Q: What is the target, and where does the binder sit?

Target sequence: MSYFIPPVNYGMIEEDLYRSGQPNELNFPFLERLNLRTIIYLALEEPNPQFQSFVEEQDIQLVFLGGNTRMESRRKSWEPLSEETVLAALDIILDRANYPLYITCHLGRDRTGAVVGCLRKIQGWHLSSIFEEYRRFAGSKVRLQNEQFIELFDTDLVTIPVNPPSWLRKHL

Starting binder: QLQLVESGGGLVQAGGSLRLSCTASGSTLTWGWFRQGPGKEREFVAVINVENGNTYYVDSVKGRFTISRDNAKNTLYLQMNSLKSEDTAVYYCAAMSEENASHLYWGKGTRVTVSS

This is the structural model for those sequences.
Amino acid sequence: MSYFIPPVNYGMIEEDLYRSGQPNELNFPFLERLNLRTIIYLALEEPNPQFQSFVEEQDIQLVFLGGNTRMESRRKSWEPLSEETVLAALDIILDRANYPLYITCHLGRDRTGAVVGCLRKIQGWHLSSIFEEYRRFAGSKVRLQNEQFIELFDTDLVTIPVNPPSWLRKHL
Amino acid sequence: QLQLVESGGGLVQAGGSLRLSCTASGSTLTWGWFRQGPGKEREFVAVINVENGNTYYVDSVKGRFTISRDNAKNTLYLQMNSLKSEDTAVYYCAAMSEENASHLYWGKGTRVTVSS
């Protein structure tokens, strides 16, 4: 018997690019259908053992960026990721070789929202549209600090690789 | 810690109906019902995504069981109609919470027995 229940706060960002809160065993059949290459994990806490086993069994590359250094591990879950961490996540997102690609944190609101918001800035979205998307996924937990981070993020720091995703159009 | 308390189980004749309830001590995200029949592994029955209202059912209960919730009472329901002997099981309420979204919290279960 199969069932396909998406993780909490699931969404499609672009073709083969997805976001959500942290998946659990109930969601693994749904994730299997996505044929994921890479998962960017932004939560503060280390991935739980069941999730680690799942990604290993599926031969998925798990990139732990949320709590993998002393500096990031001392931040509160609602605090913005460092600029360096966001840049590292974007380097992965902007390289087609990493697709299909999944981005997750604890609830898919703050850290995921900040990274996606910065991605939308690179894509040339108007700030009002970026904040509308951020707020839709943040729900009742909208954080001004995350919106400020996105607004102040300097897209000139980002290098577009030679083989970006097909949906990317510079300065459009 | 999210706590879940089930009620509404009992003995019912085949073709009959029961409604199970599950009260939560806090906010829930994905919230649903699982069951474990005699000598069987625990299986998924029905789930509701609290944020968007989407529902999911195992095929064997589609059209017979309805999951719903009352937000004001922080209570989840499972309306079970046209019950069959194979629905006999201990029914468990399960949910995710915002405090620990990677963890699925479980109730103690409520027994449903369907007699022929």
């Amino acid at each position: 018997m199969s069932y396909f229940i998406p993780p909490v706060n699931y969404g499609m960002i672009e073709e083969d690019l997805y976001r959500s809160g942290q998946p659990n065993e109930l969601n693994f059949p749904f994730l299997e259908r996505l044929n994921l290459r890479t998962i960017i994990y932004l939560a503060l806490e280390e991935p739980n053992p069941q999730f680690q086993s799942f990604v290993e069994e599926q031969d998925i590359q798990l990139v732990f960026l949320g709590g993998n250094t002393r500096m990031e591990s001392r931040r509160k879950s609602w605090e913005p990721l460092s600029e360096e961490t966001v840049l590292a996540a974007l380097d992965i997102i902007l390289d087609r070789a990493n697709y299909p690609l999944y981005i997750t944190c604890h609830l898919g609101r703050d850290r995921t929202g900040a990274v996606v918001g910065c991605l939308r800035k690179i894509q040339g979205w108007h700030l009002s549209s970026i904040f509308e998307e951020y707020r839709r996924f943040a729900g009742s937990k909208v954080r001004l600090q995350n919106e400020q981070f996105i607004e102040l993020f300097d897209t000139d720091l980002v290098t577009i690789p030679v083989n970006p995703p097909s949906w990317l159009r510079k300065h459009l | 810690q999210l706590q879940l308390v089930e009620s509404g189980g009992g003995l019912v004749q085949a073709g009959g109906s029961l409604r199970l309830s599950c009260t939560a001590s806090g906010s829930t995200l994905t919230w649903g019902w699982f069951r474990q029949g005699p000598g069987k592994e625990r299986e998924f029955v029905a789930v509701i995504n609290v944020e968007n209202g989407n529902t999911y059912y195992v095929d064997s209960v589609k059209g017979r069981f309805t999951i719903s919730r009352d937000n004001a009472k922080n209570t989840l329901y499972l309306q079970m109609n046209s019950l069959k002997s194979e629905d006999t099981a201990v029914y468990y309420c399960a949910a995710m919470s915002e405090e620990n979204a990677s963890h699925l919290y479980w109730g103690k279960g409520t027994r449903v027995t369907v007699s022929s």

A: The target is a eukaryotic protein tyrosine phosphatase. Its site combines a hydrophobic patch around Ile5, Val8 and Leu26 with a more polar area around Gln22, His106 and Arg109. The binder is a nanobody, numbered sequentially along its chain. Every structure and outcome here is predicted, with no binding measurements involved.

Q: I need a binder at least as good as the parent sequence, meaning the best so far. Does changing its glutamate 98 to tryptophan, glutamate 99 to serine and asparagine 100 to phenylalanine clear that bar?

A: No, it is predicted to fall far short. The mutant has no reliable placement on the target. Losing Glu98's salt bridge to target Arg109 may contribute, but the mutations cannot be judged separately.

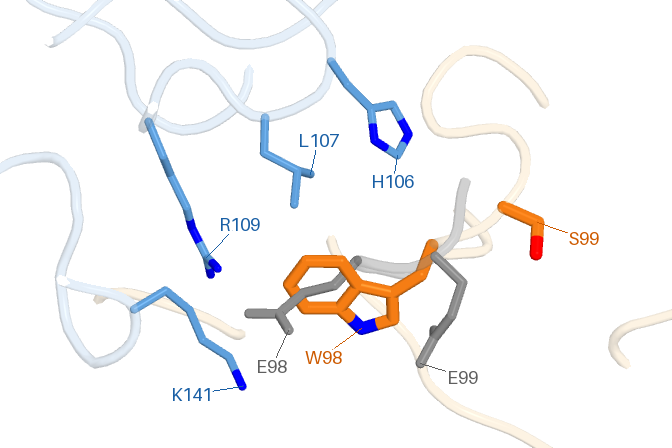
Glutamate 98 to tryptophan and glutamate 99 to serine, old side chains gray and new orange, with target His106 and Arg109 in blue. Dashes in these pictures mark polar contacts in a single prediction; the text follows the consensus of the predictions, so the two can differ.

Q: Good or bad for binding: serine 102 to glycine?

A: Good, by prediction, so this becomes the parent sequence. Serine rests against target Gln22, whereas glycine makes a backbone hydrogen bond to target Asn48. Having no side chain may let the loop settle differently.

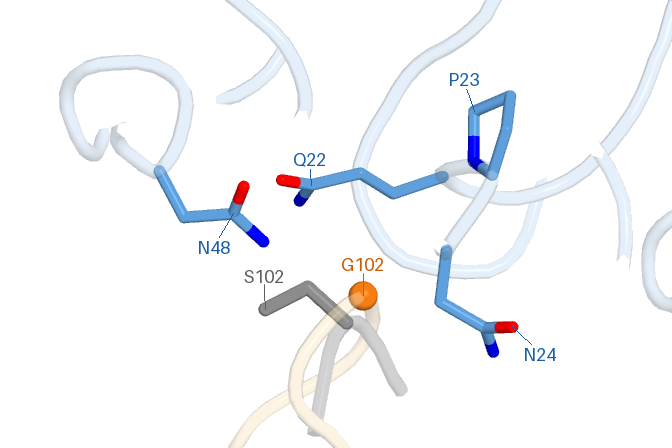
Serine 102 to glycine, with target Gln22 and Asn48.

Q: Is it neutral to combine valine 47 to tyrosine, glutamate 98 to tyrosine and glycine 102 to serine?

A: No, it is predicted to be very detrimental. No convincing bound arrangement emerges. The mutant replaces residues that engage target Ile5 and Leu26, Arg109, and Asn48 respectively, so no single mutation takes the blame.

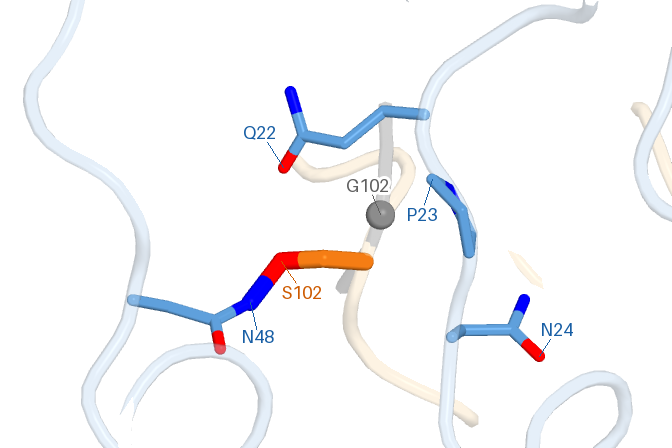
Glycine 102 to serine, with target Gln22 and Asn48.

Q: In deciding what to keep, should I expect worse binding from alanine 101 to proline?

A: No, expect about the same, so the parent sequence stays. Alanine's backbone hydrogen bonds to target Gln22 and His106 disappear, but proline's ring lies against His106 and Leu107, which may compensate.

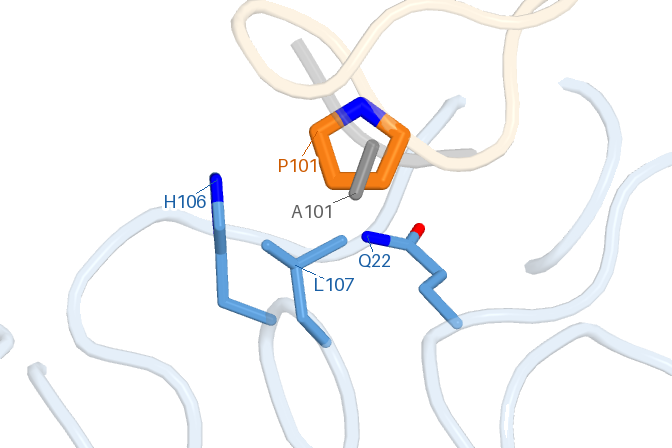
Alanine 101 to proline, with target Gln22, His106 and Leu107.

Q: Is the alanine 101 to leucine mutant worse at binding?

A: Yes, it is predicted to be far worse. Leucine reaches target Leu107 and trades alanine's backbone bonds for one to Asn24. Meanwhile, binder Glu98 loses its salt bridge and Gly102 its hydrogen bond, suggesting that the bulk displaces the loop.

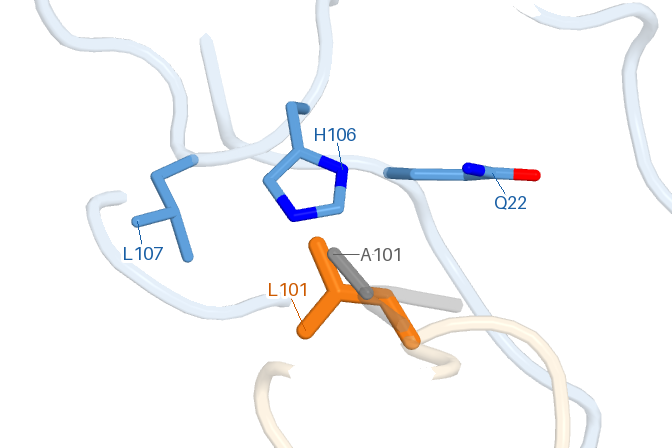
Alanine 101 to leucine, with target His106 and Leu107.

Q: Does binding rise after glutamate 99 to aspartate?

A: No, predicted binding stays flat, and glutamate remains. Either acid only grazes target His106, so shortening the side chain changes little at the interface.

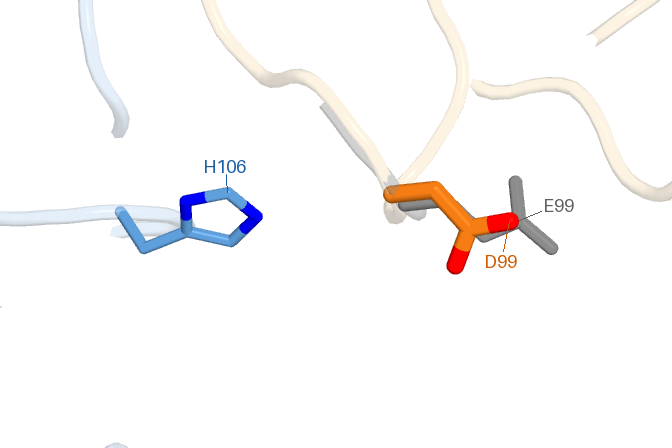
Glutamate 99 to aspartate, with target His106.

Q: Does alanine 101 to methionine at least match the parent sequence?

A: No, it falls short in the predictions. Methionine lies against target Gln22, His106 and Leu107, but alanine's backbone bonds and binder Glu98's salt bridge are lost. As with leucine, a larger side chain seems to disturb its neighbors.

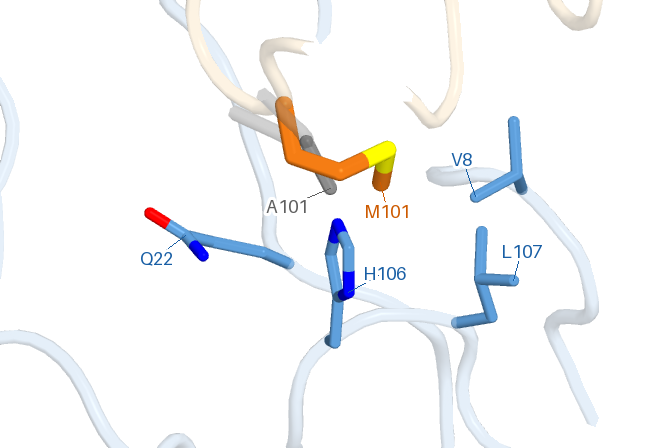
Alanine 101 to methionine, with target Gln22, His106 and Leu107.

Q: Is asparagine 100 to leucine good or bad?

A: Neither, as modelled, so asparagine stays. It only brushes target His106, and leucine finds no lasting partner for its hydrophobic surface.

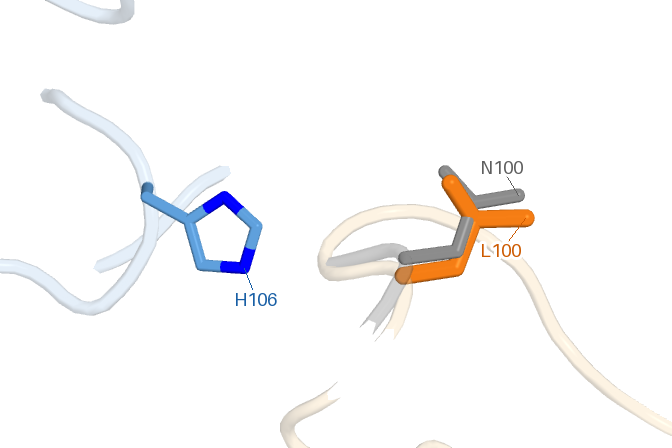
Asparagine 100 to leucine, with target His106.

Q: Is glycine 102 to leucine a neutral change?

A: No, it is computed to be highly detrimental. The parent's backbone bonds to target Asn48 here, while the mutant cannot be placed with confidence. The loop probably needs glycine's small size or backbone freedom.

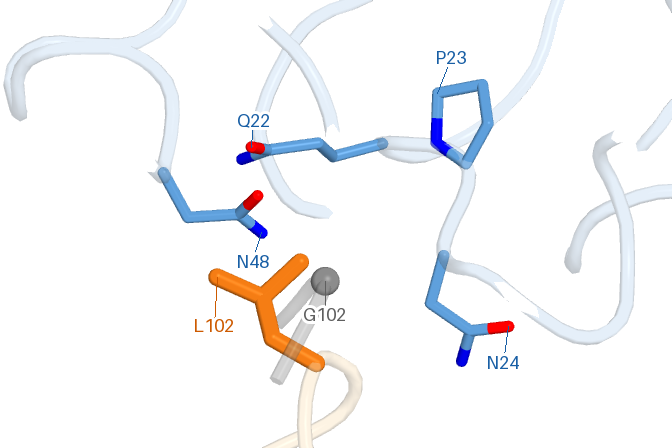
Glycine 102 to leucine, with target Asn24 and Asn48.

Q: Should binding be worse with leucine 29 to aspartate, tyrosine 56 to tryptophan and methionine 96 to phenylalanine?

A: Yes, it is expected to be much worse. Position 29 loses its faint contacts, Trp56 trades target Pro6 for Tyr3, and Phe96 adds target Asn24 and Leu26. Binder Glu51 loses its salt bridge to target Arg109, and Glu98 its backbone bond to target His106. The larger rings may shift the binder, though neither is tested alone.

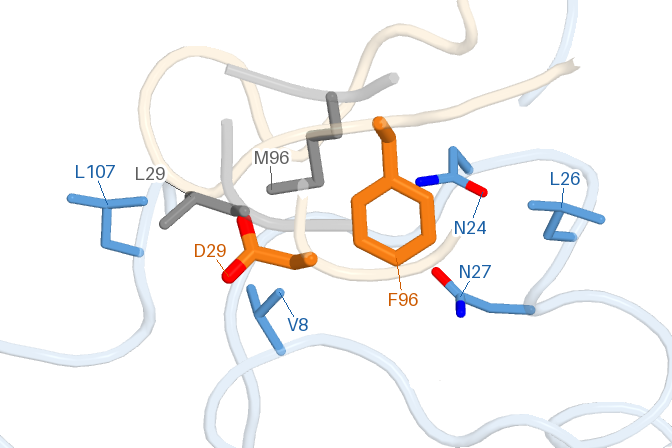
Methionine 96 to phenylalanine and leucine 29 to aspartate, with target Val8, Asn24 and Leu26.

Q: Is a mutant with tyrosine 56 to arginine, glutamate 99 to aspartate and asparagine 100 to histidine worse?

A: Yes, far worse by prediction. Arg56 bonds to the backbone of target Phe4 but gives up tyrosine's contact with Pro6, and binder Glu51's salt bridge breaks. Positions 99 and 100 remain peripheral, making arginine the likeliest cause, though unproven.

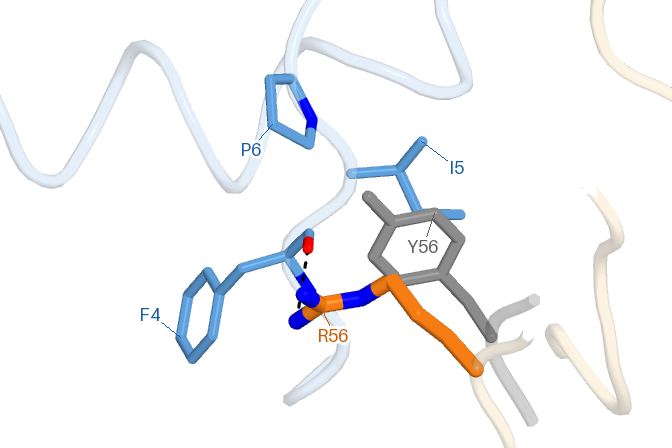
Tyrosine 56 to arginine, with target Phe4, Ile5 and Pro6.

Q: Determine whether binding rises after glutamate 51 to tyrosine.

A: No, predicted binding falls sharply. A salt bridge with target Arg109 gives way to a ring that only skims Val8 and Arg109. Lost charge, added bulk or both could be responsible.

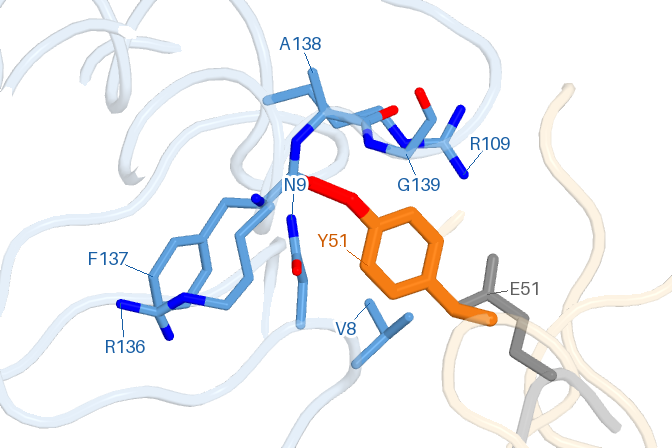
Glutamate 51 to tyrosine, with target Val8 and Arg109.

Q: Is glutamate 98 to threonine at least as good as the parent sequence?

A: No, it is predicted to fall short. Glutamate pairs with target Arg109, leans on Leu107 and makes a backbone bond to His106. Threonine, short and uncharged, keeps only glancing contact with the latter residues, suggesting that reach and charge matter.

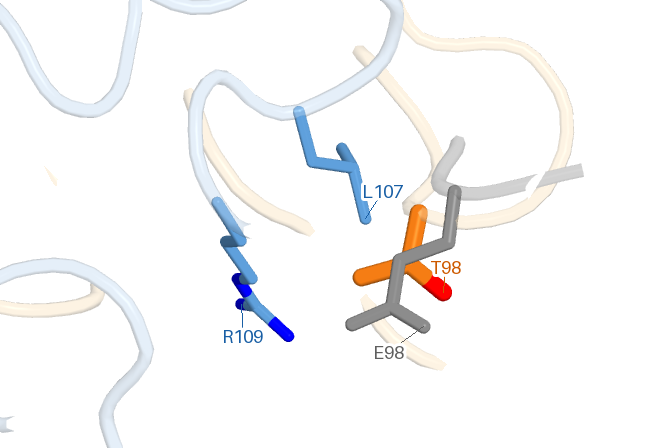
Glutamate 98 to threonine, with target Leu107 and Arg109.

Q: Good or bad for binding: threonine 30 to leucine?

A: Good, as computed, and this becomes the parent sequence. Threonine hardly reaches target Val8, whereas leucine sits against it, plausibly a better match for that hydrophobic patch. Binder Phe44 also gains contact with target Leu26, and Glu98 a salt bridge to target Lys141.

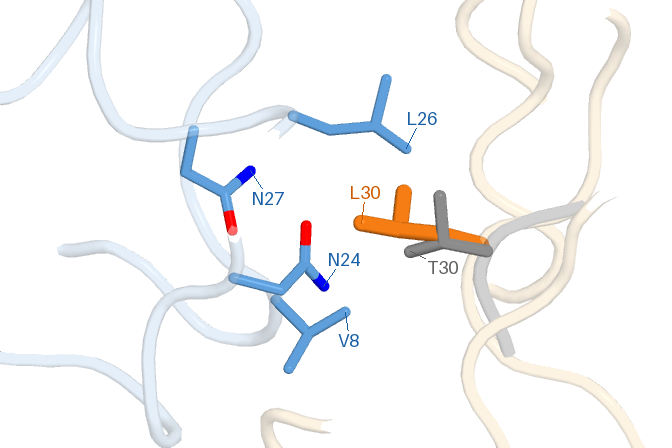
Threonine 30 to leucine, with target Val8 and Leu26.

Q: Are glutamate 51 to aspartate, alanine 101 to proline and histidine 103 to tyrosine neutral together?

A: No, they are predicted to be beneficial, and all enter the parent sequence. Tyr103 rests on target Asn48, which histidine scarcely reaches. Pro101 contacts target Gln22, His106 and Leu107, with a backbone bond to Asn24 replacing alanine's, and binder Leu30 gains target Leu26. These gains apparently outweigh the lost salt bridges from position 51 to target Arg109 and from Glu98 to target Lys141. Credit belongs to the combination.

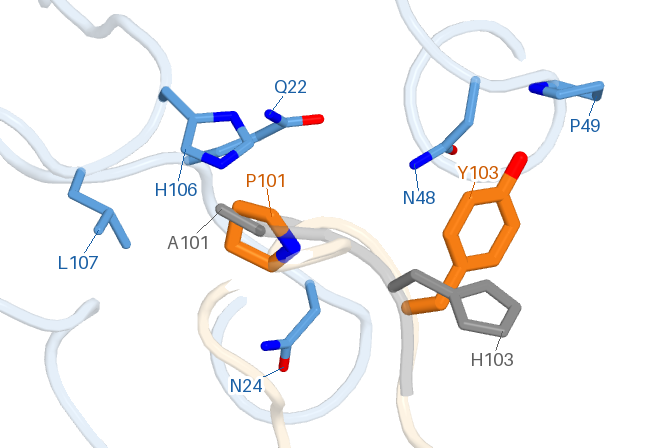
Alanine 101 to proline and histidine 103 to tyrosine, with target Asn24, Asn48 and His106.

Q: Should I expect glycine 102 to histidine to weaken binding?

A: Yes, weaker binding is expected. Histidine touches target Gln22 and Asn48 but lacks glycine's backbone bond. Binder Tyr103 and Leu104 lose their hold on target Asn48 and Leu26 respectively, again suggesting that a side chain here disturbs the loop.

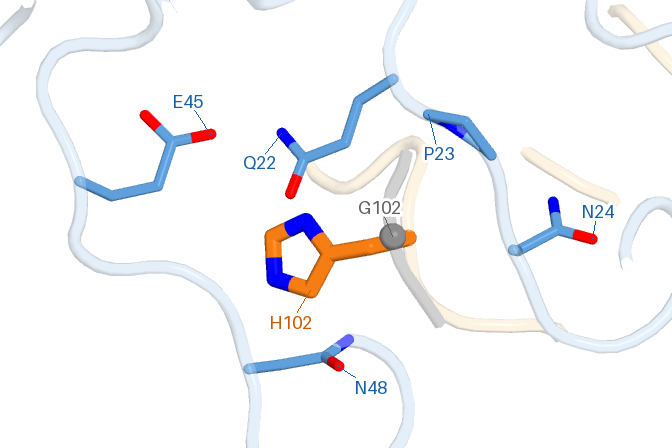
Glycine 102 to histidine, with target Gln22 and Asn48.

Q: Is the methionine 96 to tryptophan mutant worse?

A: Yes, it is modelled as far worse. Tryptophan swaps methionine's contact with target Val8 for Asn24. Binder Pro101 loses its interactions with target Gln22 and Asn24, and Leu30 with target Leu26. Binder Asp51 gains a salt bridge to target Arg109, which apparently cannot offset the crowding.

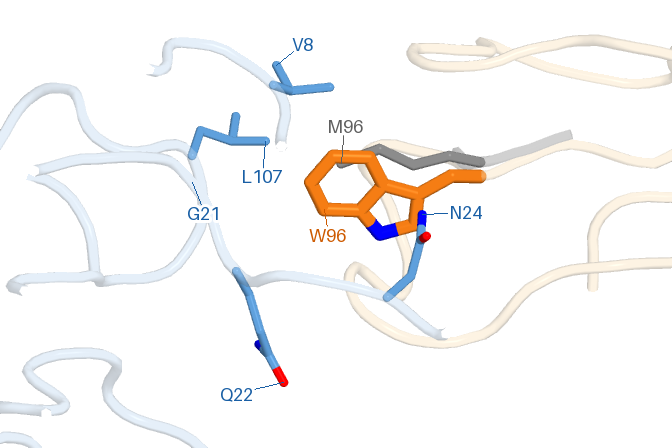
Methionine 96 to tryptophan, with target Val8, Gln22 and Asn24.

Q: Does binding rise after leucine 30 to isoleucine?

A: No, predicted binding falls. Isoleucine keeps target Val8, but both it and binder Leu104 lose target Leu26. Leucine and isoleucine are the same size, so the position of the branch probably matters.

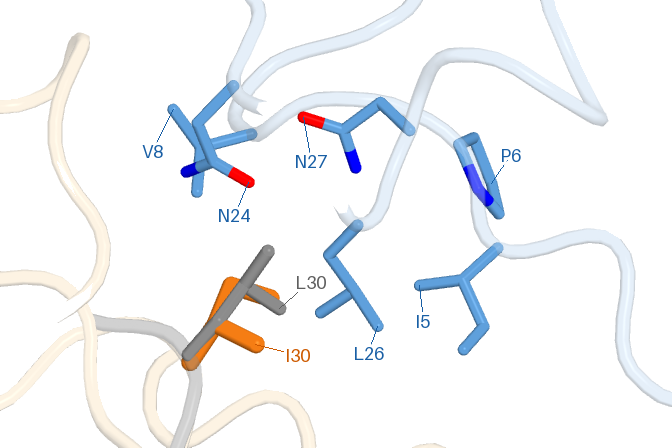
Leucine 30 to isoleucine, with target Val8 and Leu26.

Q: Which design is best overall?

A: The one combining threonine 30 to leucine, glutamate 51 to aspartate, alanine 101 to proline, serine 102 to glycine and histidine 103 to tyrosine. It is predicted to bind far better than the start, with a confidently modelled interface.

Its sequence: QLQLVESGGGLVQAGGSLRLSCTASGSTLLWGWFRQGPGKEREFVAVINVDNGNTYYVDSVKGRFTISRDNAKNTLYLQMNSLKSEDTAVYYCAAMSEENPGYLYWGKGTRVTVSS

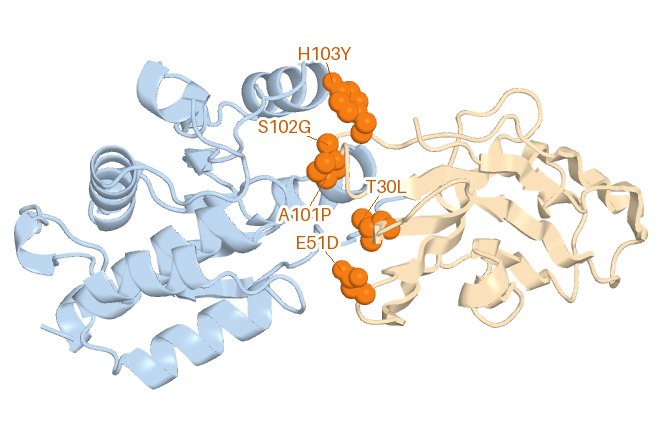
The whole complex, target pale blue and binder pale orange, with side chains that differ from the start as orange spheres.

Q: What does this target want from a binder?

A: The predictions favor covering the target's hydrophobic patch with binder Leu30, Phe34, Phe44, Val47, Tyr56, Met96 and Leu104. On the polar side, they favor Glu98 reaching target Arg109, a compact alanine or proline at 101, and glycine at 102 bonding to target Asn48. Position 51 fares best as an acid, and Tyr103 is supported as part of a combination. Positions 99 and 100 tolerate the single mutations tried.

They disfavor replacing the acids at 51 and 98 with uncharged residues, and placing large rings at 96, long side chains at 101, a side chain at 102 or isoleucine at 30. Extra bulk here often gains a local contact at the cost of others nearby.